The target is the outer-membrane lipoprotein carrier protein from Acetobacteraceae: MKRALLALLLLSGCATGGYGHLPAAEQDDVHRIEAYLNGVQGLQAAFLQHGPDAGESAGRFSYIPGHLRLDYVAPHPMELVAGDGHLVLDDRATGAVTHLSLRHNPLGLLLKYPIRFDGDVQVTDVRHGDGSLQISVAQADNPSQGLLTIQFSDVNGQLGLIGLQGVDARQHHFGVELSAVQQGVAIAPSVFTPSAG

The starting design is an 81-residue minibinder: SLEEKYQEFIKKKEPEIVEMLEGADDDDEFKLKVNGKTVTITAKNLKKLFAKFIKKGGGGLSSDELEIIVQIYKLYYSFIL

The predicted pose of the binder on its target:
Amino acid sequence: MKRALLALLLLSGCATGGYGHLPAAEQDDVHRIEAYLNGVQGLQAAFLQHGPDAGESAGRFSYIPGHLRLDYVAPHPMELVAGDGHLVLDDRATGAVTHLSLRHNPLGLLLKYPIRFDGDVQVTDVRHGDGSLQISVAQADNPSQGLLTIQFSDVNGQLGLIGLQGVDARQHHFGVELSAVQQGVAIAPSVFTPSAG
Amino acid sequence: SLEEKYQEFIKKKEPEIVEMLEGADDDDEFKLKVNGKTVTITAKNLKKLFAKFIKKGGGGLSSDELEIIVQIYKLYYSFIL
Repeated sequence: MKRALLALLLLSGCATGGYGHLPAAEQDDVHRIEAYLNGVQGLQAAFLQHGPDAGESAGRFSYIPGHLRLDYVAPHPMELVAGDGHLVLDDRATGAVTHLSLRHNPLGLLLKYPIRFDGDVQVTDVRHGDGSLQISVAQADNPSQGLLTIQFSDVNGQLGLIGLQGVDARQHHFGVELSAVQQGVAIAPSVFTPSAG
Repeated sequence: SLEEKYQEFIKKKEPEIVEMLEGADDDDEFKLKVNGKTVTITAKNLKKLFAKFIKKGGGGLSSDELEIIVQIYKLYYSFIL
């Protein structure tokens, strides 16, 4: 009785990572996602963004492991650069500059290098579609604060990033959809340095 | 009036503004143009400004101070993932 209870508790303790509770096939999917994201040589795409409260924005998306740049062209020119634990949004139409820590932002998990979905992250869902794969992640300490879903094409065993979706604690949805995705693009490191500093 | 429109907007968006501020580090920084002037404010001071708004039932802030809250809300929820 007591030894059987201890064994059950030890088995529960073995699920210490953010996806160790998933079926083995889904754990393999998370491993593939980690390998893909950490192996990105340079990704550029067009993006369309749907915000929680307002209309749409659009522009160019640039990514290497640990770093993201968005060049908004609509509704007006803006620059978003994220990495190294920080995000800088430079609204060139107004001159507004916003500096934020990524410490409490789920995007910070995508902008670490190496990317691992363990520790302070819990993978809450893995879903397959026809030629697609997605995961949903939350902060392990406070999963009710929101959910980030990352969407991939999955064709012939090759992953490609196609989108991000988020739901905040009040159930407001936002999303970024990628199109015209190019991988293996040489991107100068200075692309990921904010123009505003 | 413009002040009344800003006050109504902030009251309507109060839960989202609370969530934004709870997710911010005190040293997070916003540089924006308000009434033709460049204003720089930290999240720490923005929290104080919003607390004053709440404590005084929407009064006690100038139109410039109300605009600071509104502009930061819109930047945060329209363009930041």

The site is mostly strands and loops. The binder's first strand pairs with target Val97 and His99, and the preceding loop meets target Ser101, Arg103 and His104. Its first helix lies near target Asp168 and His172, while its third helix and tail cover nonpolar target residues including Met78, Leu89 and Phe174. All structures and binding outcomes here are computed predictions, with no measurements behind them.

## Trial 1: Position 25

With D25N, is binding to the target tightened or loosened? Greatly loosened, by the look of the prediction. In the binder's loop, Asp25 hydrogen-bonds to target Ser101 and His104 and forms a salt bridge with Arg103. Asparagine keeps the shape but drops the charge, which suggests that the salt bridge matters, though the variant cannot be placed reliably. The starting design remains the current lead.

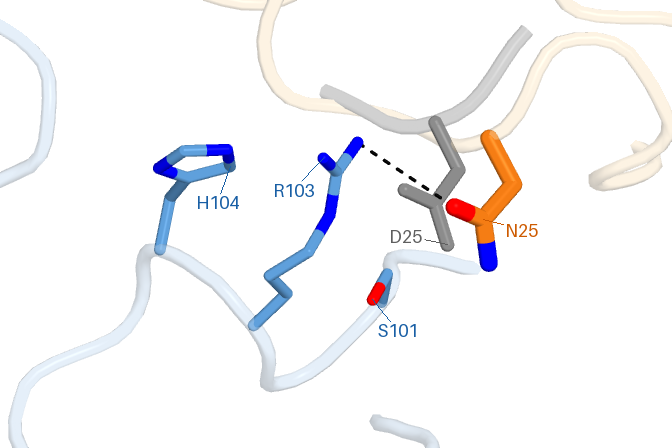
D25N is shown with the old side chain gray, the new one orange, and target Ser101, Arg103 and His104 blue. Throughout, dashed lines are the polar contacts of just the one model drawn; only those that persist from model to model count as bonds in the text.

## Trial 2: Position 25

Consider D25Y. Does it raise, lower, or preserve predicted binding? Lowers it, and the mutation is dropped. Tyrosine also removes the negative charge facing target Arg103, a plausible cause, although where its ring settles is uncertain.

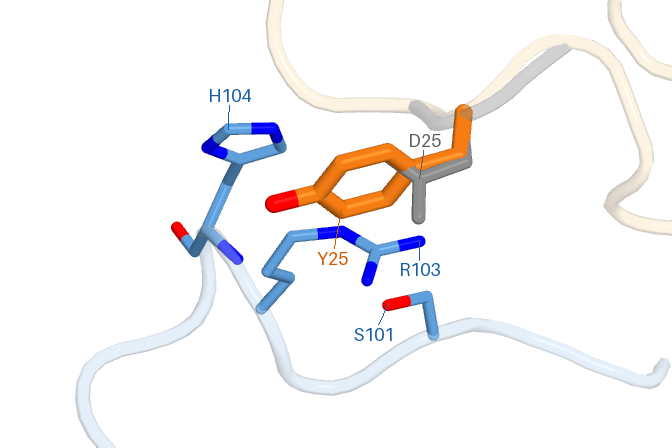
D25Y is overlaid on the earlier pose beside target Ser101, Arg103 and His104.

## Trial 3: Positions 25, 28, 29 and 81

How's modelled binding affected by D25Y, D28Y, E29S and L81A together? Very negatively, so none is kept. Besides Asp25, the binder gives up Asp28, which hydrogen-bonds to the backbone of target Ser101, and most of the Leu81 side chain, which nestles against target Leu107, Phe174 and Val176. No dependable complex emerges, and the blame cannot be divided.

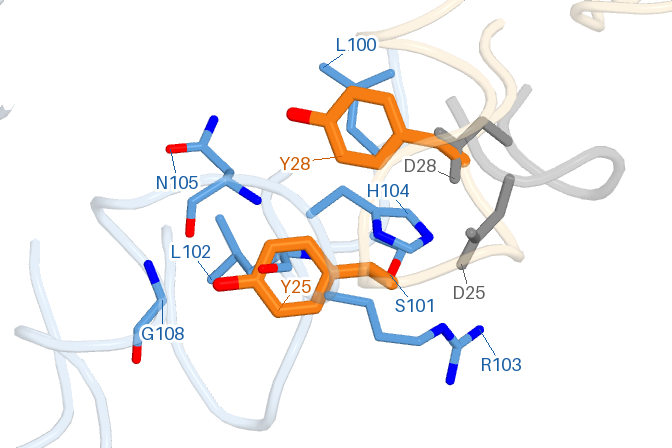
D28Y and D25Y are overlaid on the earlier pose near target Leu100, Ser101, Arg103 and His104.

## Trial 4: Positions 15, 25, 30 and 79

Does the variant with P15Q, D25E, F30Y and F79L weaken or strengthen the association? It is predicted to weaken it sharply, and is set aside. Glutamate keeps the charge at binder position 25 but lengthens its reach. The ring resting on target Thr98 and Leu100 gains a hydroxyl, and the ring against target Pro75 and Met78 disappears. Any of these could hurt, but the new geometry is unresolved.

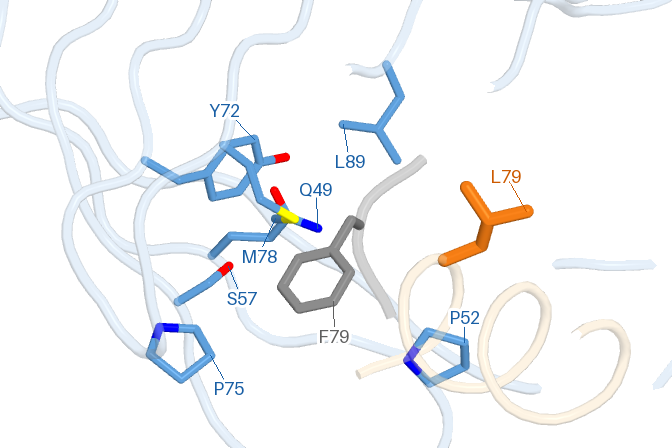
F79L is overlaid on the earlier pose among target Tyr72, Pro75, Met78 and Leu89.

## Trial 5: Position 31

With K31Y, is binding tightened or loosened? Loosened, according to the model, so lysine stays. Binder Lys31 lies against target Val97 and pairs with it backbone to backbone. Tyrosine could in principle make the same hydrogen bond, and without a trustworthy placement the contacts leave the loss unexplained.

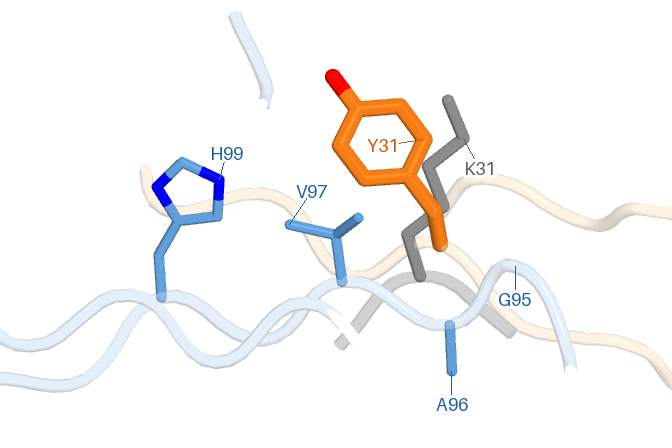
K31Y appears beside target Gly95, Ala96, Val97 and His99.

## Trial 6: Positions 25, 28, 77 and 79

Consider D25S, D28Q, Y77V and F79M. Do they raise, lower, or preserve computed binding? Lower it considerably, and the current lead stands. The binder's loop loses two negative charges, while its third helix loses the rings that meet target Pro52, Pro75 and Met78. How this variant would sit is unclear, as is each mutation's share.

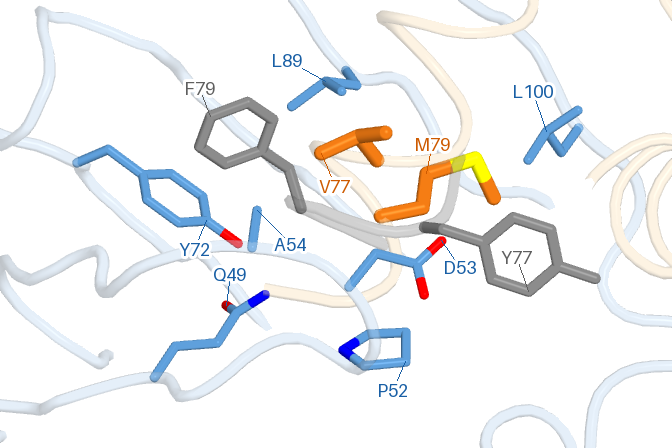
F79M and Y77V are overlaid on the earlier pose near target Pro52, Asp53, Tyr72 and Leu89.

## Trial 7: Position 75

How's predicted binding affected by L75I? Very positively, and this variant becomes the current lead. In the binder's third helix, Leu75 presses against target Leu89, whereas Ile75 only grazes Leu89, Ala96 and Thr98. The gains appear elsewhere: binder Glu19 forms a salt bridge with target Arg170, and binder Tyr77 makes a backbone hydrogen bond with target Asp53. Isoleucine, which branches closer to the backbone, may let the whole binder seat better.

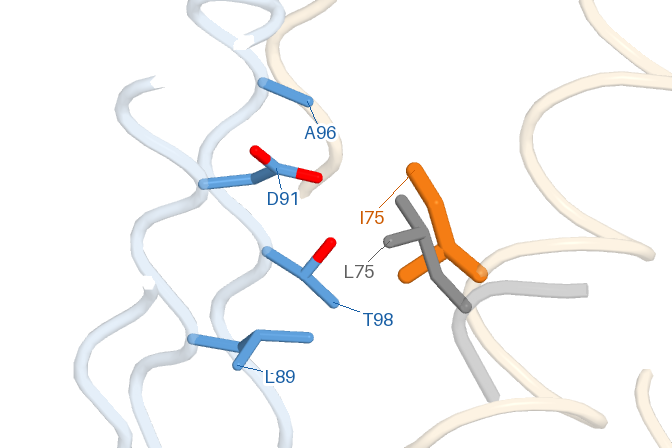
L75I is shown with target Leu89, Asp91, Ala96 and Thr98.

## Trial 8: Position 16

Does the E16D variant weaken or strengthen the association? Weakens it greatly, in the prediction, so the current lead is unchanged. In that design, Glu16 on the binder's first helix forms a salt bridge with target Arg170. The shorter Asp16 instead touches and hydrogen-bonds to target His172, which apparently does not repay the lost bridge in this setting.

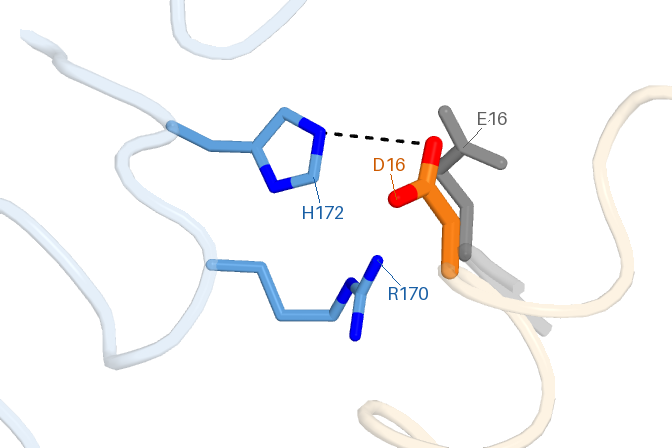
E16D appears with target Arg170 and His172.

## Trial 9: Position 19

With E19Q, is binding tightened or loosened? Tightened, the model suggests, and the mutation joins L75I in the current lead. Binder Glu19 bridges to target Arg170 but also sits close to the negative charge of target Asp168. Neutral Gln19 hydrogen-bonds to Asp168 and still rests on Arg170, which binder Pro15 now contacts too. Relieving the repulsion seems worth more than this salt bridge.

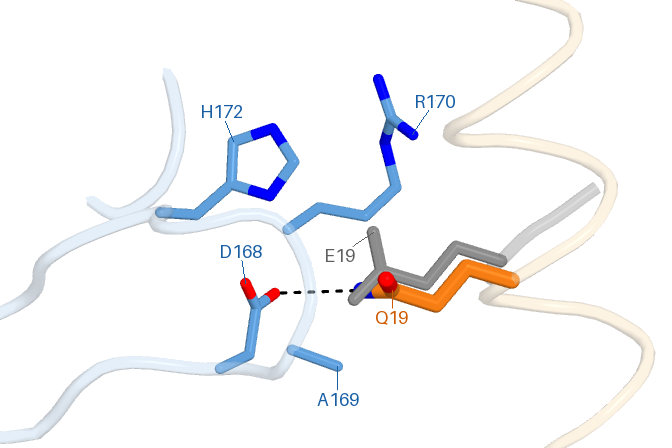
E19Q is shown near target Asp168, Ala169, Arg170 and His172.

## Trial 10: Positions 13, 19, 32 and 79

Consider K13E, Q19I, L32S and F79W. Do they raise, lower, or preserve expected binding? Lower it steeply, and all are discarded. Binder Lys13 and Leu32 hardly reach the target. Isoleucine cannot replace glutamine's hydrogen bond to target Asp168, and tryptophan may crowd the pocket lined by target Tyr72, Pro75, Met78 and Leu89. With no reliable structure, these remain conjectures.

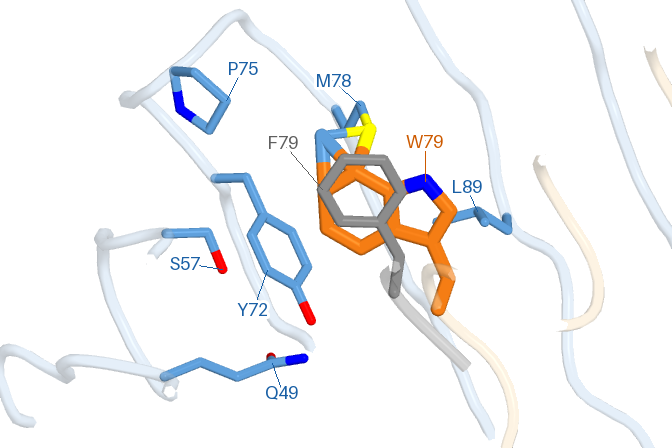
F79W appears among target Tyr72, Pro75, Met78 and Leu89.

## Trial 11: Positions 16, 23, 29 and 79

How's computed binding affected by E16D, G23N, E29T and F79Y? Positively, and all four enter the current lead. Binder Asn23 rests against target His104, which glycine only brushes. Binder Thr29 keeps the backbone pairing with target His99, and Tyr79 occupies the same pocket as phenylalanine, though without the backbone hydrogen bond to target Gln49. Unlike in trial 8, binder Asp16 holds both target Arg170 and His172, so its effect probably depends on its neighbours. No single mutation can claim the gain.

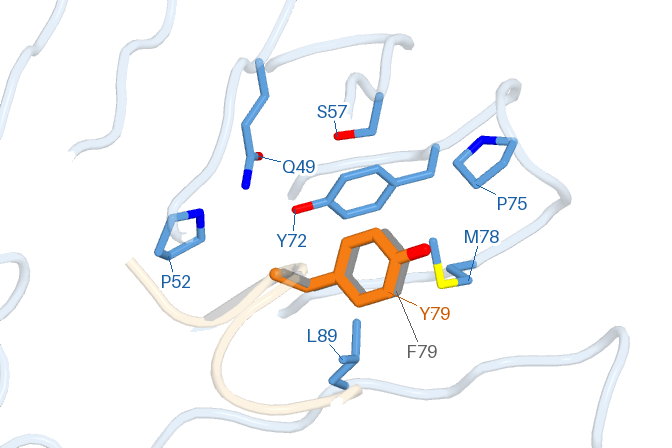
F79Y is shown with target Gln49, Tyr72, Pro75, Met78 and Leu89.

## Trial 12: Position 75

Does the I75M variant weaken or strengthen the association? Weakens it, as modelled, so isoleucine stays. Binder Met75 leans on target Leu89, as leucine does, while binder Tyr73 loses its hydrogen bond to target Asp53 and Tyr77 loses its packing there. Closer contact at position 75 again seems to come at the expense of fit elsewhere.

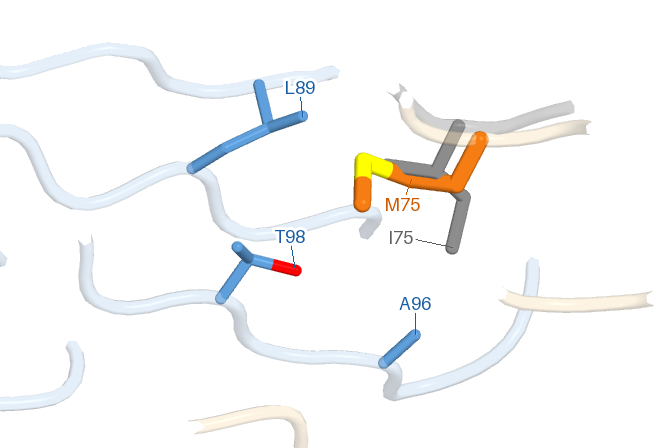
I75M appears beside target Leu89, Ala96 and Thr98.

## Trial 13: Positions 16, 31, 78 and 81

With D16S, K31Y, S78W and L81H, is binding tightened or loosened? Much loosened, going by the prediction, and none is retained. Serine cannot form the salt bridge to target Arg170, K31Y is unfavorable alone in trial 5, tryptophan adds bulk near target Pro52, and histidine brings polarity to the nonpolar patch around target Phe174. The complex is too uncertain to separate these effects.

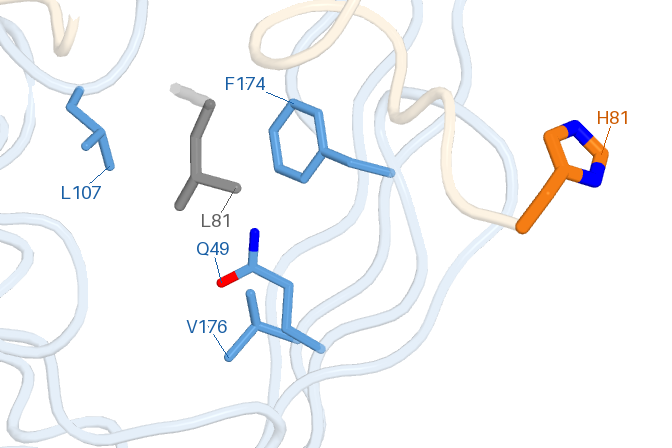
L81H is overlaid on the earlier pose among target Gln49, Leu107, Phe174 and Val176.

## Trial 14: Positions 12, 33, 65 and 81

Consider K12E, K33N, E65Q and L81F. Do they raise, lower, or preserve predicted binding? Roughly preserve it, and the current lead stays. Binder positions 12, 33 and 65 have little or no target contact before or after. Phe81 keeps leucine's partners and adds target Leu70 and a backbone hydrogen bond to Asn105, while binder Tyr79 gains one to target Gln49. Binder Tyr73 and Tyr77 lose contacts with target Asp53, however, so gains and losses may cancel.

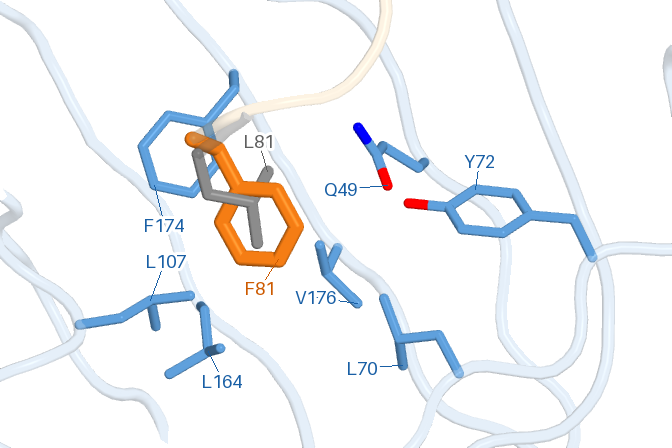
L81F is shown with target Gln49, Leu70, Leu107, Phe174 and Val176.

## Trial 15: Positions 19, 28, 77 and 80

How's modelled binding affected by Q19R, D28N, Y77I and I80M? Very negatively, so none carries forward. Arginine could pair with target Asp168 but might be repelled by Arg170. The binder also loses Asp28's charge near target Ser101, Tyr77's ring against target Asp53 and His172, and Ile80's branched shape against target Leu89 and Leu100. No credible arrangement shows which matters most.

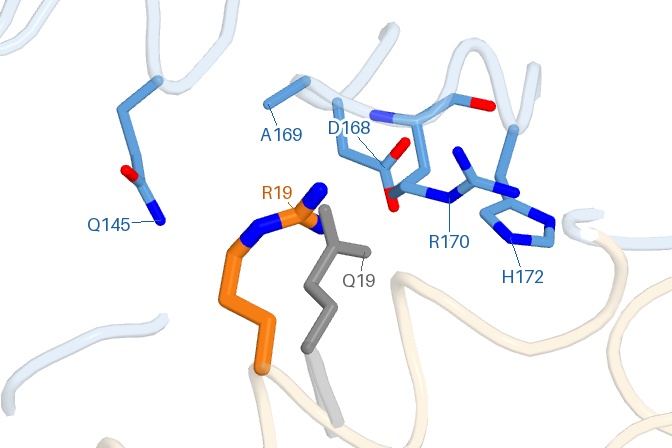
Q19R is overlaid on the earlier pose near target Asp168, Arg170 and His172.

## Which design comes out ahead?

The design from trial 11 is best, and is predicted to bind far better than the start. It carries E16D, E19Q, G23N, E29T, L75I and F79Y.

Its sequence is: SLEEKYQEFIKKKEPDIVQMLENADDDDTFKLKVNGKTVTITAKNLKKLFAKFIKKGGGGLSSDELEIIVQIYKIYYSYIL

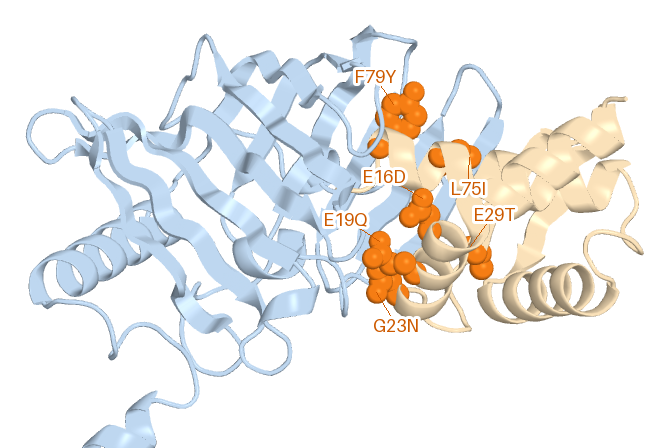
The final complex has the target in pale blue and the binder in pale orange, with side chains that differ from the start as orange spheres.

## What does this target want from a binder?

The predictions favor aspartate at binder position 25, facing target Ser101 and Arg103, and a neutral hydrogen-bonding glutamine at 19, beside target Asp168. An acid at 16 appears useful when it reaches target Arg170. Binder Asp28 and Phe30 rest on target Leu100, while positions 29 and 31 pair with the target's strand through their backbones.

At the binder's far end, the predictions prefer isoleucine at 75 to leucine or methionine. On less direct evidence, from combined mutations, they favor tyrosine at 77 near target Asp53, phenylalanine or tyrosine at 79 beside target Met78, and nonpolar residues at 80 and 81, with leucine or phenylalanine at 81 against target Phe174.

They argue against removing the charge at binder position 25, placing an acid beside target Asp168, putting tyrosine at binder position 31, or adding local packing at the cost of contacts with target Asp53.